Designing an antibody Fv against Helmi_09130

The target is the UPF0178 protein Helmi_09130 from Heliobacterium modesticaldum: MKLLIDADACPREVLRTSLELGRRFQVPVWTVASFNHVIASDRHVVVGGAAQETDIKVMNLAEPGDVAVTQDFGLAAMLIGKGVRCLGPSGRLYDAERIDLLLEERELKARFRRGGGRTKGPKKRTAEEDRRFAGALETLLREWNG

The starting binder is an antibody Fv: VH: QVQLQESGPGLVKPSETLSLTCTVSGFSIKDDNWHWVRQAPGKGLEWLGVIFNLETPTYNTPFTSRLTISVDTSKNQFSLKLSSVTAADTAVYYCAREEGSPINHWGQGTLVTVSS VL: EIVLTQSPDFQSVTPKEKVTITCRASQSLRGLLHWYQQKPDQSPKLLIKHASELQSGIPSRFSGSGSGTDFTLTINSLEAEDAATYYCQQTVKQRKTFGQGTKLEIK

Backbone model:
């Protein structure tokens, strides 16, 4: 089992927590990004700047039983189909039904905005979200260590 | 090509420590998970433990008090020590590599006999 | 601890027959079940990973299926060189377990 981090939009605290818990539970942490600055992961994979290169690379590296960290619901849906459990930066563990609902909500909000309506922007990240993410990841890694 | 070679004494006296070394060639020991597995004559496979480079090893529960797995990165080797051996520890000992999951490369194995 | 129970322990088989070996787990493996072949006096060899992924160089007469707690290794049209002991292994936990083995012999 390894942790795959989609690092292009990963909050700093989520990355730090993933690296810390990965070491604590002896789980390799691989980061994938379109940038090449130093990350102290077990493997940092750099891709080009094209919009889908990170997603394609994460899909290619993923194996059944891995855990992935991503905000991208489209990527999460593909990974779940490959037997990968996906954890959002808010601490939410995704399943196929939940991903479909979240994709529908995102499309409905986009249609509303194109029609001139307003929606709430993304919430600012909170300390409570950081705690929820750490707890959810630790639960998965404790299950692994058993 | 990745190759794993077990080495160490083929005969160990009861109550002594069994010590084996696995030499890895063609790949850095830092990148994967490294296992010890044994097989008593005519018996099934018994998983002993695993180490990822310089991390704390995880051992099979019956062996937690007797088993030590360690890594020497300068020699690209990992080692097994099993203390207080008895005749029940007579087995073929395999070192093995886990690239991704599961174990996908095995050494040839070495027979260790525990006898007076 | 995850216990893997194989069936049968031993089977004497005729060449070209279809052979089925089962592995039952004490808890769900989420498809993280693997099959090894061990010929006499040889190291184990990985045949199938993740329940159904046939490894490179393994003949297509080998297949795997199952999910959750019940898994099957199938050999369609057994050949003489398939005489071996077969083991299942789980990787759901960091501590690995093997099944007790299934020995196939040729009649």
């Amino acid at each position: 089992m390894k942790l795959l981090i989609d690092a292009d939009a990963c909050p700093r605290e989520v990355l730090r927590t993933s690296l810390e818990l990965g070491r604590r539970f002896q789980v390799p942490v691989w980061t994938v990004a379109s940038f090449n600055h130093v990350i102290a992961s077990d493997r940092h994979v750099v891709v080009g700047g094209a919009a889908q290169e990170t997603d394609i690379k994460v899909m290619n590296l993923a194996e059944p039983g891995d855990v992935a960290v991503t905000q991208d619901f489209g990527l999460a849906a593909m990974l779940i189909g490959k037997g990968v459990r996906c954890l959002g930066p808010s601490g939410r563990l995704y399943d196929a039904e939940r991903i479909d609902l979240l994709l529908e909500e995102r499309e409905l909000k986009a249609r509303f905005r194109r029609g001139g309506g307003r929606t709430k922007g993304p919430k600012k990240r909170t300390a409570e979200e950081d705690r929820r993410f750490a707890g959810a990841l630790e639960t998965l890694l404790r299950e692994w260590n058993g | 090509q990745v190759q794993l070679q077990e080495s160490g004494p083929g005969l160990v006296k009861p109550s002594e420590t069994l010590s084996l070394t696995c030499t890895v060639s063609g790949f850095s020991i830092k990148d994967d998970n490294w296992h010890w597995v044994r097989q008593a004559p005519g018996k099934g496979l018994e998983w002993l433990g695993v180490i990822f480079n310089l991390e704390t090893p995880t051992y099979n529960t019956p062996f937690t008090s007797r088993l030590t797995i360690s890594v020497d990165t300068s020699k690209n080797q990992f080692s097994l020590k099993l203390s207080s051996v008895t005749a029940a520890d007579t087995a073929v000992y395999y070192c093995a590599r886990e690239e991704g999951s599961p174990i996908n490369h095995w050494g040839q194995g070495t027979l260790v006999t525990v006898s007076s | 601890e995850i216990v893997l129970t194989q069936s049968p322990d031993f089977q004497s088989v005729t060449p070209k027959e279809k052979v089925t070996i089962t592995c039952r787990a004490s808890q769900s493996l989420r498809g993280l079940l693997h099959w090894y072949q061990q010929k006499p006096d040889q190291s184990p060899k990985l045949l199938i990973k993740h329940a159904s992924e046939l490894q490179s160089g393994i003949p297509s007469r080998f297949s795997g299926s199952g999910s959750g707690t019940d898994f099957t290794l199938t050999i369609n049209s057994l050949e003489a060189e398939d005489a071996a002991t077969y083991y299942c292994q789980q990787t759901v936990k960091q501590r690995k377990t093997f099944g007790q083995g299934t020995k196939l012999e040729i009649k």

Binder residues carry H: for the heavy chain or L: for the light, and are numbered sequentially along each chain. Target residues have no prefix. All structures and outcomes here are computed predictions, untested by experiment.

The site combines loops around Q26 and P64, the helical residues E143 to N145, and strand residues such as R85. At the start, the second heavy-chain binding loop, CDR-H2, meets Q26. CDR-L1 and CDR-L2 cover P64, and CDR-L3 runs along the target's C-terminal end.

The first mutant has R to K at position L:30, T to M at L:91 and Q to V at L:94. L:R30 forms a salt bridge with E143 and lies near the similarly charged R85, L:T91 grazes W144, and L:Q94 rests against W144, hydrogen bonded backbone to backbone. The mutant ranks far worse than the start. The model cannot place it reliably, so no new contacts can be read and no single mutation blamed.

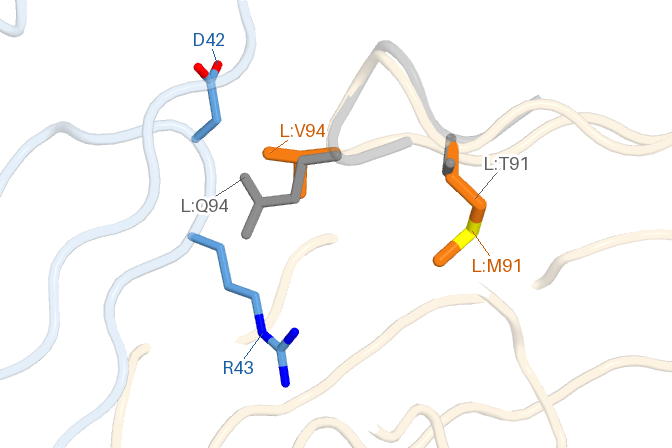
Q to V at L:94 and T to M at L:91, with old side chains gray, new ones orange, and target residues D42 and R43 blue. Only one of the repeated predictions is pictured each time, with dashes for its possible hydrogen bonds; the discussion ignores those that don't recur across predictions.

Next come L to A at position L:32 and K to R at L:96. The leucine lies against P64 and G65, while the lysine only brushes W144. By the model, this mutant is far less likely to bind, and its position is uncertain. Alanine may leave a gap in the nonpolar contact with proline, though the mutations are not separated here.

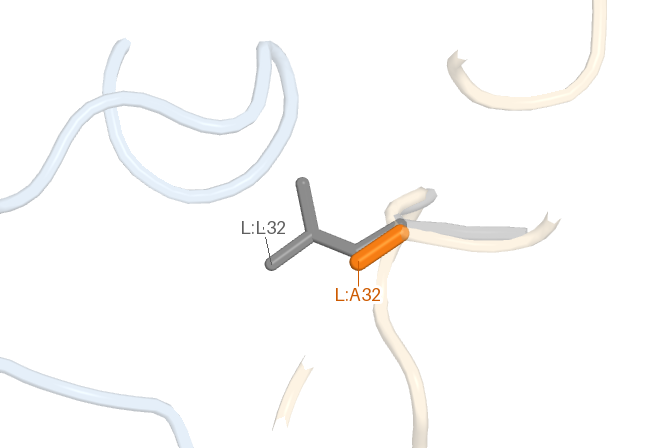
L to A at position L:32.

Another mutant combines P to G at position H:57, V to W at L:92 and K to Q at L:93. H:P57 skims Q26 and L:V92 skims W144, while L:K93 hydrogen bonds to the E143 backbone and contacts G146. It ranks far lower, with no dependable pose. A looser loop, a bulky ring and a lost charge are all possible causes.

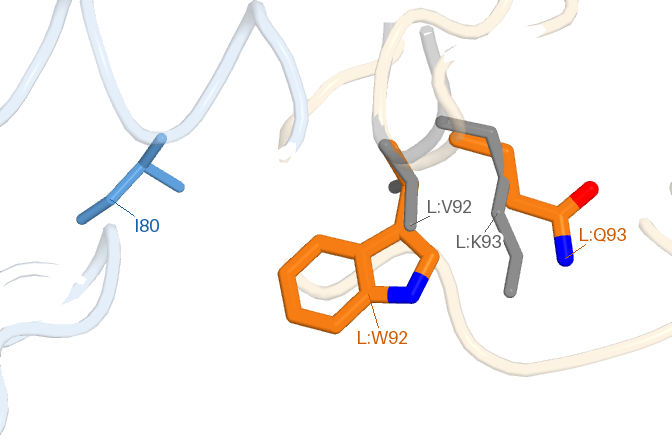
K to Q at L:93 and V to W at L:92, with target I80.

Now consider Q to K at position L:94 alone, where glutamine lies against W144 and bonds to its backbone. This mutant ranks better and becomes the current lead. Lysine preserves those interactions and also reaches N145. Its long chain probably covers more surface, and a positive charge may suit the C-terminal end of a helix.

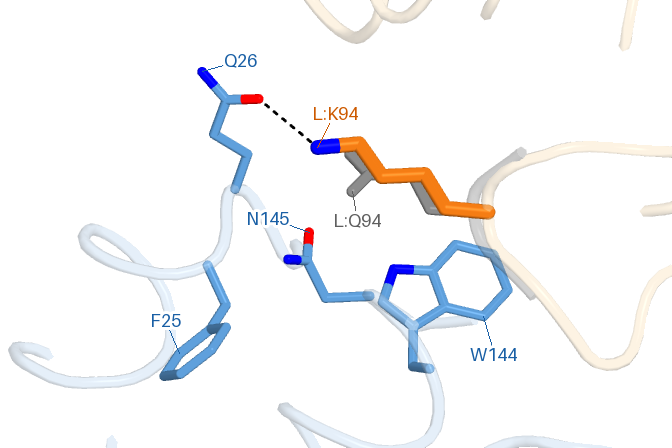
Q to K at L:94, with target F25, Q26, W144 and N145.

On this background come N to D at position H:53 and L to N at L:32. H:N53 has no stable partner, whereas L:L32 covers P64 and G65. The ranking drops far below the current lead, and no reliable complex emerges. Like alanine, polar asparagine may be a poor substitute for leucine against proline, although the new acid could also contribute.

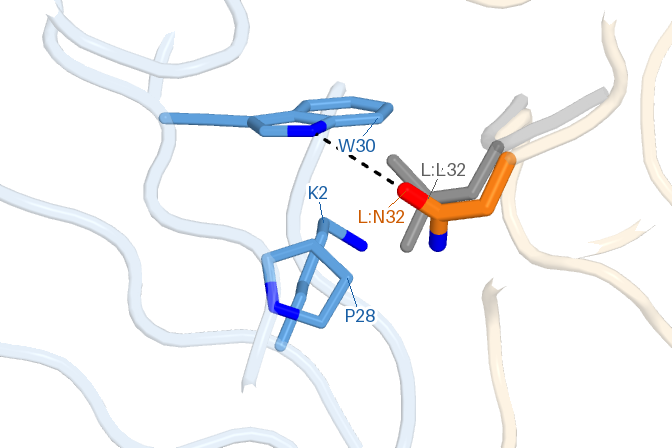
L to N at L:32, with target K2, P28 and W30.

The next pair is G to H at position H:100 and K to M at L:94. The glycine just reaches E63, and the lysine lies along W144 and N145. The model finds binding far less likely and settles on no clear arrangement. Methionine keeps the length but drops the charge, and histidine adds a ring where there was no side chain; either might be responsible.

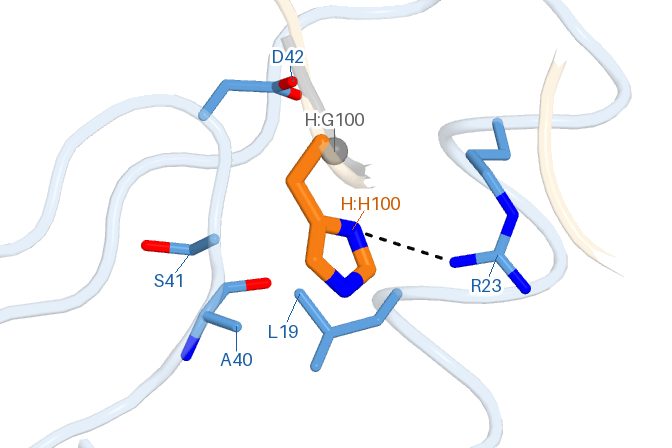
G to H at H:100, with target L19, R23, A40, S41 and D42.

N to L at position H:53 is then paired with K to Y at L:94. Of the old residues, only the lysine engages the target steadily, at W144 and N145. This mutant ranks far worse and cannot be positioned with confidence. A rigid ring may fit badly where a flexible chain lay, but the effect of the leucine is unknown.

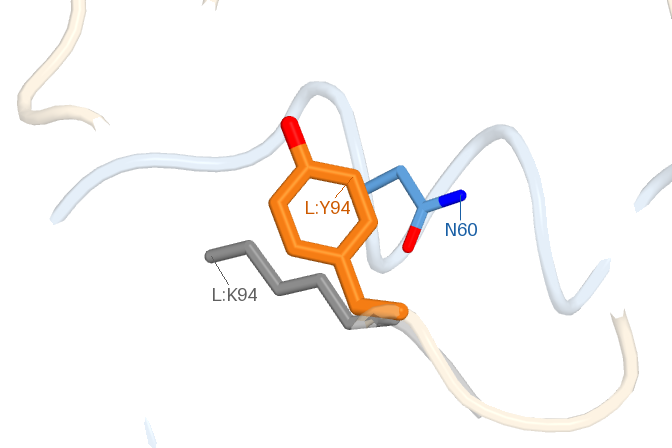
K to Y at L:94, with target N60.

Take next G to T at position L:31, which has no regular contact, and K to R at L:96, at the edge of W144. The ranking is about the same, so the current lead stays. Neither new residue gains a contact, although H:F52 shifts from P28 to W144. Since arginine is tolerated here, the alanine at L:32 becomes the likelier cause of the earlier drop.

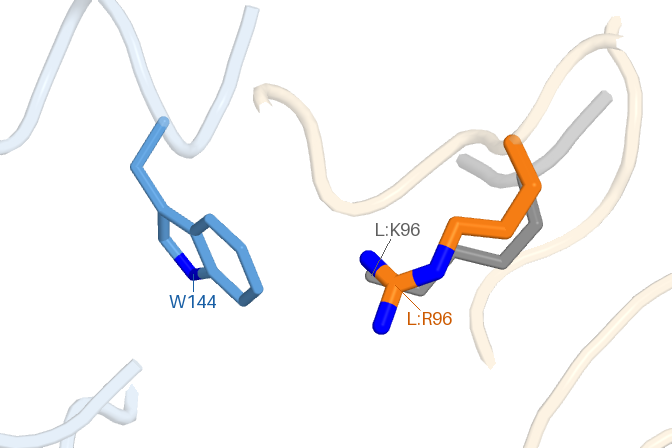
K to R at L:96, with target W144.

T to S at position H:56 and V to K at L:92 replace residues that, in the current lead, lightly touch Q26 and W144 respectively. The mutant ranks about level and is not kept. Serine hydrogen bonds to Q26, lysine remains peripheral, and H:F52 loses its contact with P28. The gain and loss may offset each other.

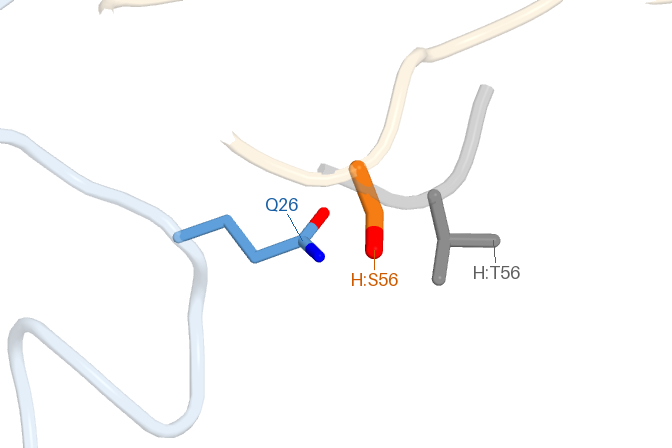
T to S at H:56, with target Q26.

The following mutant has R to D at position L:30 and K to I at L:94. The arginine sits near the positive R85, and the lysine lines W144 and N145. Predicted binding is far less likely, with no trustworthy pose. Every hydrophobic replacement at L:94 has now accompanied a large drop, suggesting a preference for a long, polar-tipped chain, though none was tested alone.

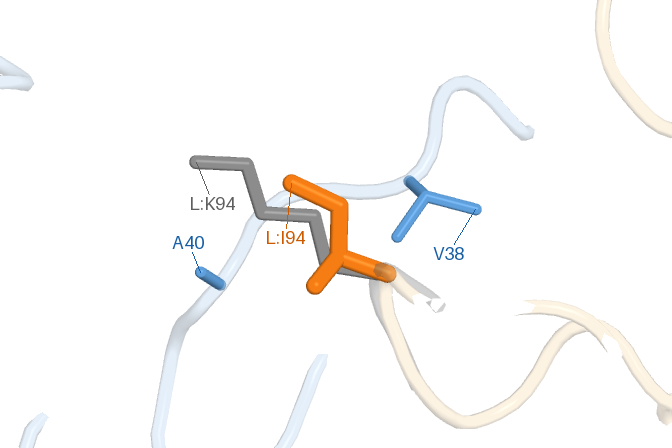
K to I at L:94, with target V38 and A40.

Now E to G at position H:55 joins L to V at L:32 and K to Q at L:94. The glutamate contacts Q26, the leucine P64 and G65, and the lysine W144 and N145. This combination ranks far lower, and its placement is unresolved. Restoring glutamine presumably gives back the earlier gain, and valine may be too short to cover P64.

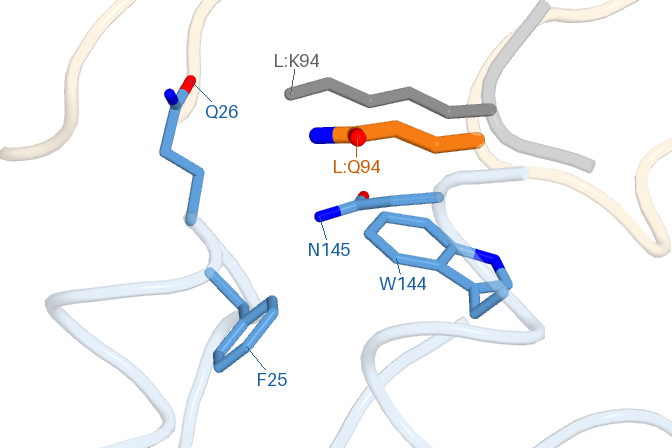
K to Q at L:94, with target F25, Q26, W144 and N145.

V to R at position L:92 alone replaces a residue that grazes W144. It ranks slightly worse. Yet arginine forms a salt bridge with E143, H:N53 meets P28, L:K93 meets W144, and H:F52 leaves P28 for W144. The contacts do not readily explain the dip, but they show that an added salt bridge need not raise the ranking.

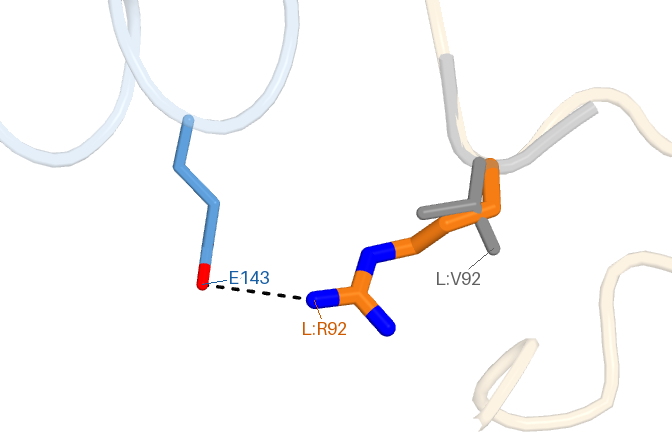
V to R at L:92, with target E143.

Next are N to Q at position H:33, which has no steady partner, and T to S at H:56, which brushes Q26. The mutant ranks higher and becomes the current lead. The new residues only skim P28 and Q26, but H:F52 now lies against D42 and H:N53 hydrogen bonds to it. The benefit therefore seems indirect, perhaps a reseating of CDR-H2, and cannot be assigned to either mutation alone.

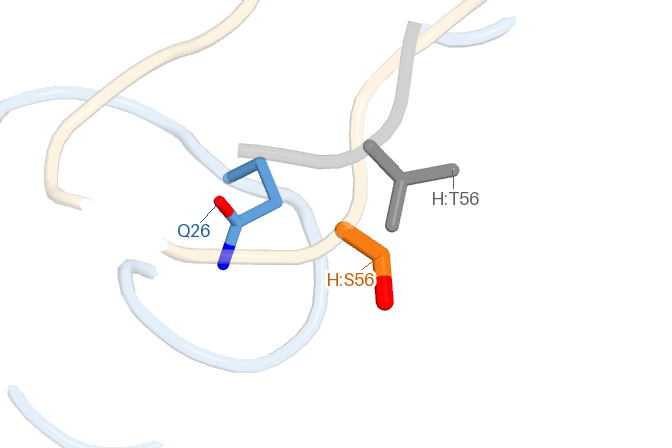
T to S at H:56, with target Q26.

V to N at position L:92 again alters the residue at the fringe of W144. The ranking hardly moves, and valine stays. Asparagine is just as marginal, while L:R30 gains contact with R85 and the hydrogen bonds from H:N53 to D42 and from the H:S101 backbone to E63 disappear. Those bonds appear dispensable here.

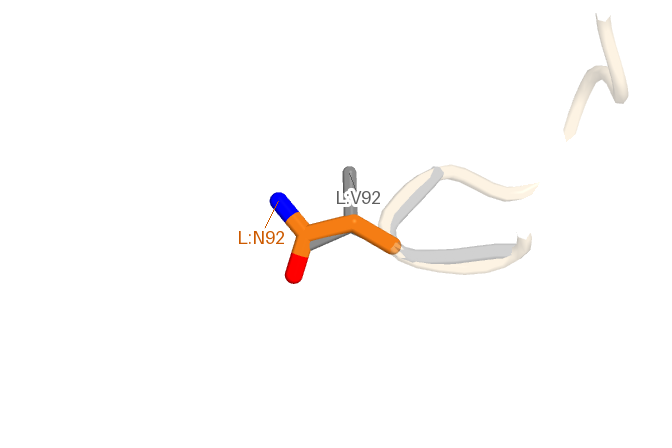
V to N at position L:92.

Another combination is E to G at position H:55, G to T at H:100 and V to R at L:92. The glutamate currently pairs with R23 and contacts Q26, while the glycine just reaches E63 and the valine W144. By the model, this mutant is slightly more likely to bind, and it becomes the current lead.

Threonine sits against E63, and arginine bridges to E143 despite the nearby R85. H:G55 retains only a faint contact with Q26, and the H:N53 and H:S101 hydrogen bonds are lost. Since the arginine alone ranked slightly worse earlier, the gain probably depends on its companions or on the changed background.

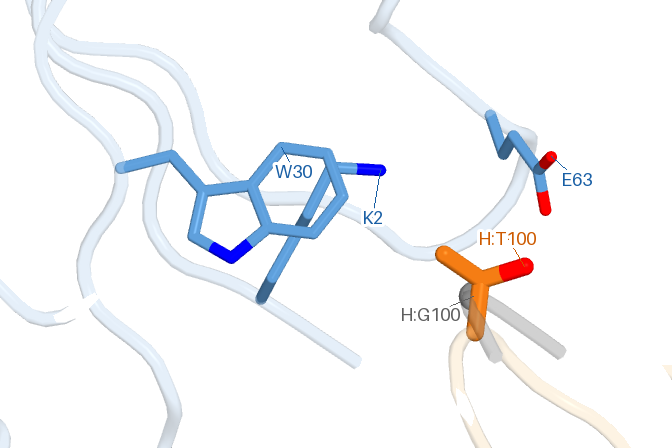
G to T at H:100, with target K2, W30 and E63.

N to D at position H:104 comes with R to G at L:30. The asparagine has no stable contact, and the arginine lies against R85. The rank is essentially unchanged, so neither is kept. The new residues find no steady partners. H:N53 regains D42, L:K49 loses its salt bridge with E63, and L:E53 approaches that like charge. Removing the arginine may relieve repulsion about as much as it costs packing.

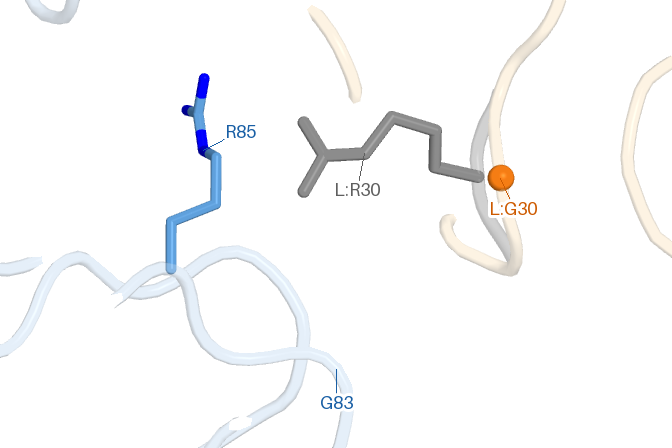
R to G at L:30, with target G83 and R85.

E to Q at position H:98, G to V at L:31 and Q to L at L:55 all replace residues without consistent target contacts. This mutant ranks alongside the current lead, which stays. Only the valine reaches the target, brushing P64. Elsewhere H:D32 pairs with R43, H:N53 bonds to D42 and the H:S56 backbone to Q26, while L:R92 loses its bridge to E143. These shifts may cancel.

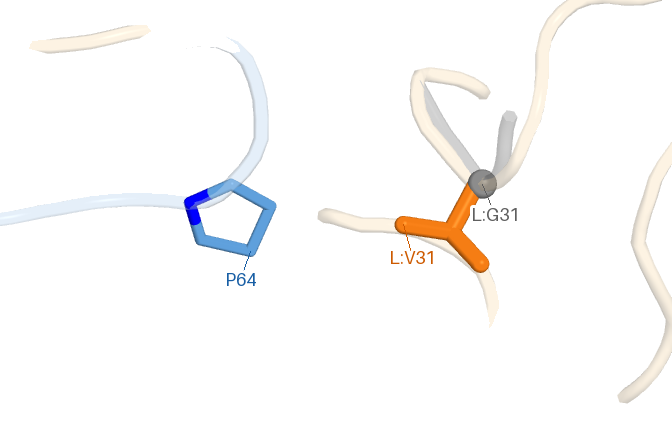
G to V at L:31, with target P64.

K to Y at position L:49 changes a framework residue that forms a salt bridge with E63. The model finds the mutant about equally likely to bind, and lysine is retained. Tyrosine makes no lasting contact, H:N53 regains D42, and L:R95 loses its bond to the N145 backbone. The salt bridge thus appears inessential.

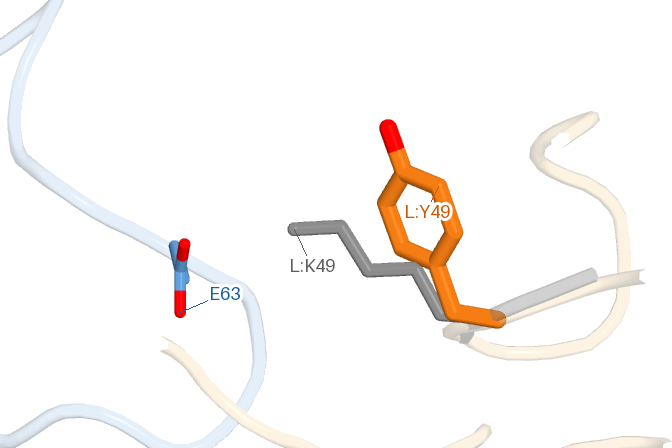
K to Y at L:49, with target E63.

The best design overall carries Q to K at L:94, N to Q at H:33, T to S at H:56, E to G at H:55, G to T at H:100 and V to R at L:92. It ranks far better than the start, and its interface is predicted with confidence.

Its sequence is: VH: QVQLQESGPGLVKPSETLSLTCTVSGFSIKDDQWHWVRQAPGKGLEWLGVIFNLGSPTYNTPFTSRLTISVDTSKNQFSLKLSSVTAADTAVYYCAREETSPINHWGQGTLVTVSS VL: EIVLTQSPDFQSVTPKEKVTITCRASQSLRGLLHWYQQKPDQSPKLLIKHASELQSGIPSRFSGSGSGTDFTLTINSLEAEDAATYYCQQTRKKRKTFGQGTKLEIK

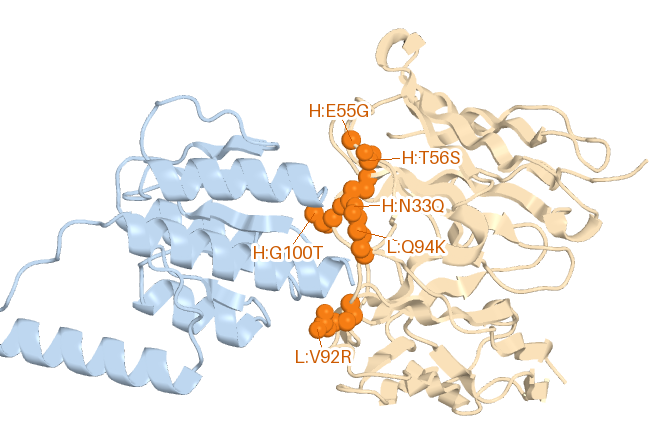
The whole final complex, with the target pale blue, the binder pale orange, and side chains that differ from the start as orange spheres.

The predictions favor a binder that lays CDR-L3 along E143 to N145, with L:K93, L:K94 and L:R95 hydrogen bonding to the target's backbone. Lysine at L:94 is the only improvement isolated by a single mutation, and in the final complex it also bonds to N145 and the backbone of F25. The favored design keeps nonpolar leucine at L:32 over P64 and G65, with the ring of L:H50 alongside and a compact threonine at H:100 against E63. Aromatic H:F52 spans Q26 to P28 and D42, though neither it nor L:H50 was varied.

The predictions argue against shortening L:L32 or making it polar, and against hydrophobic residues at L:94, although both warnings come from combined mutations. They put less weight on the charged contacts at L:30, L:49 and L:92, which come and go with little change in rank.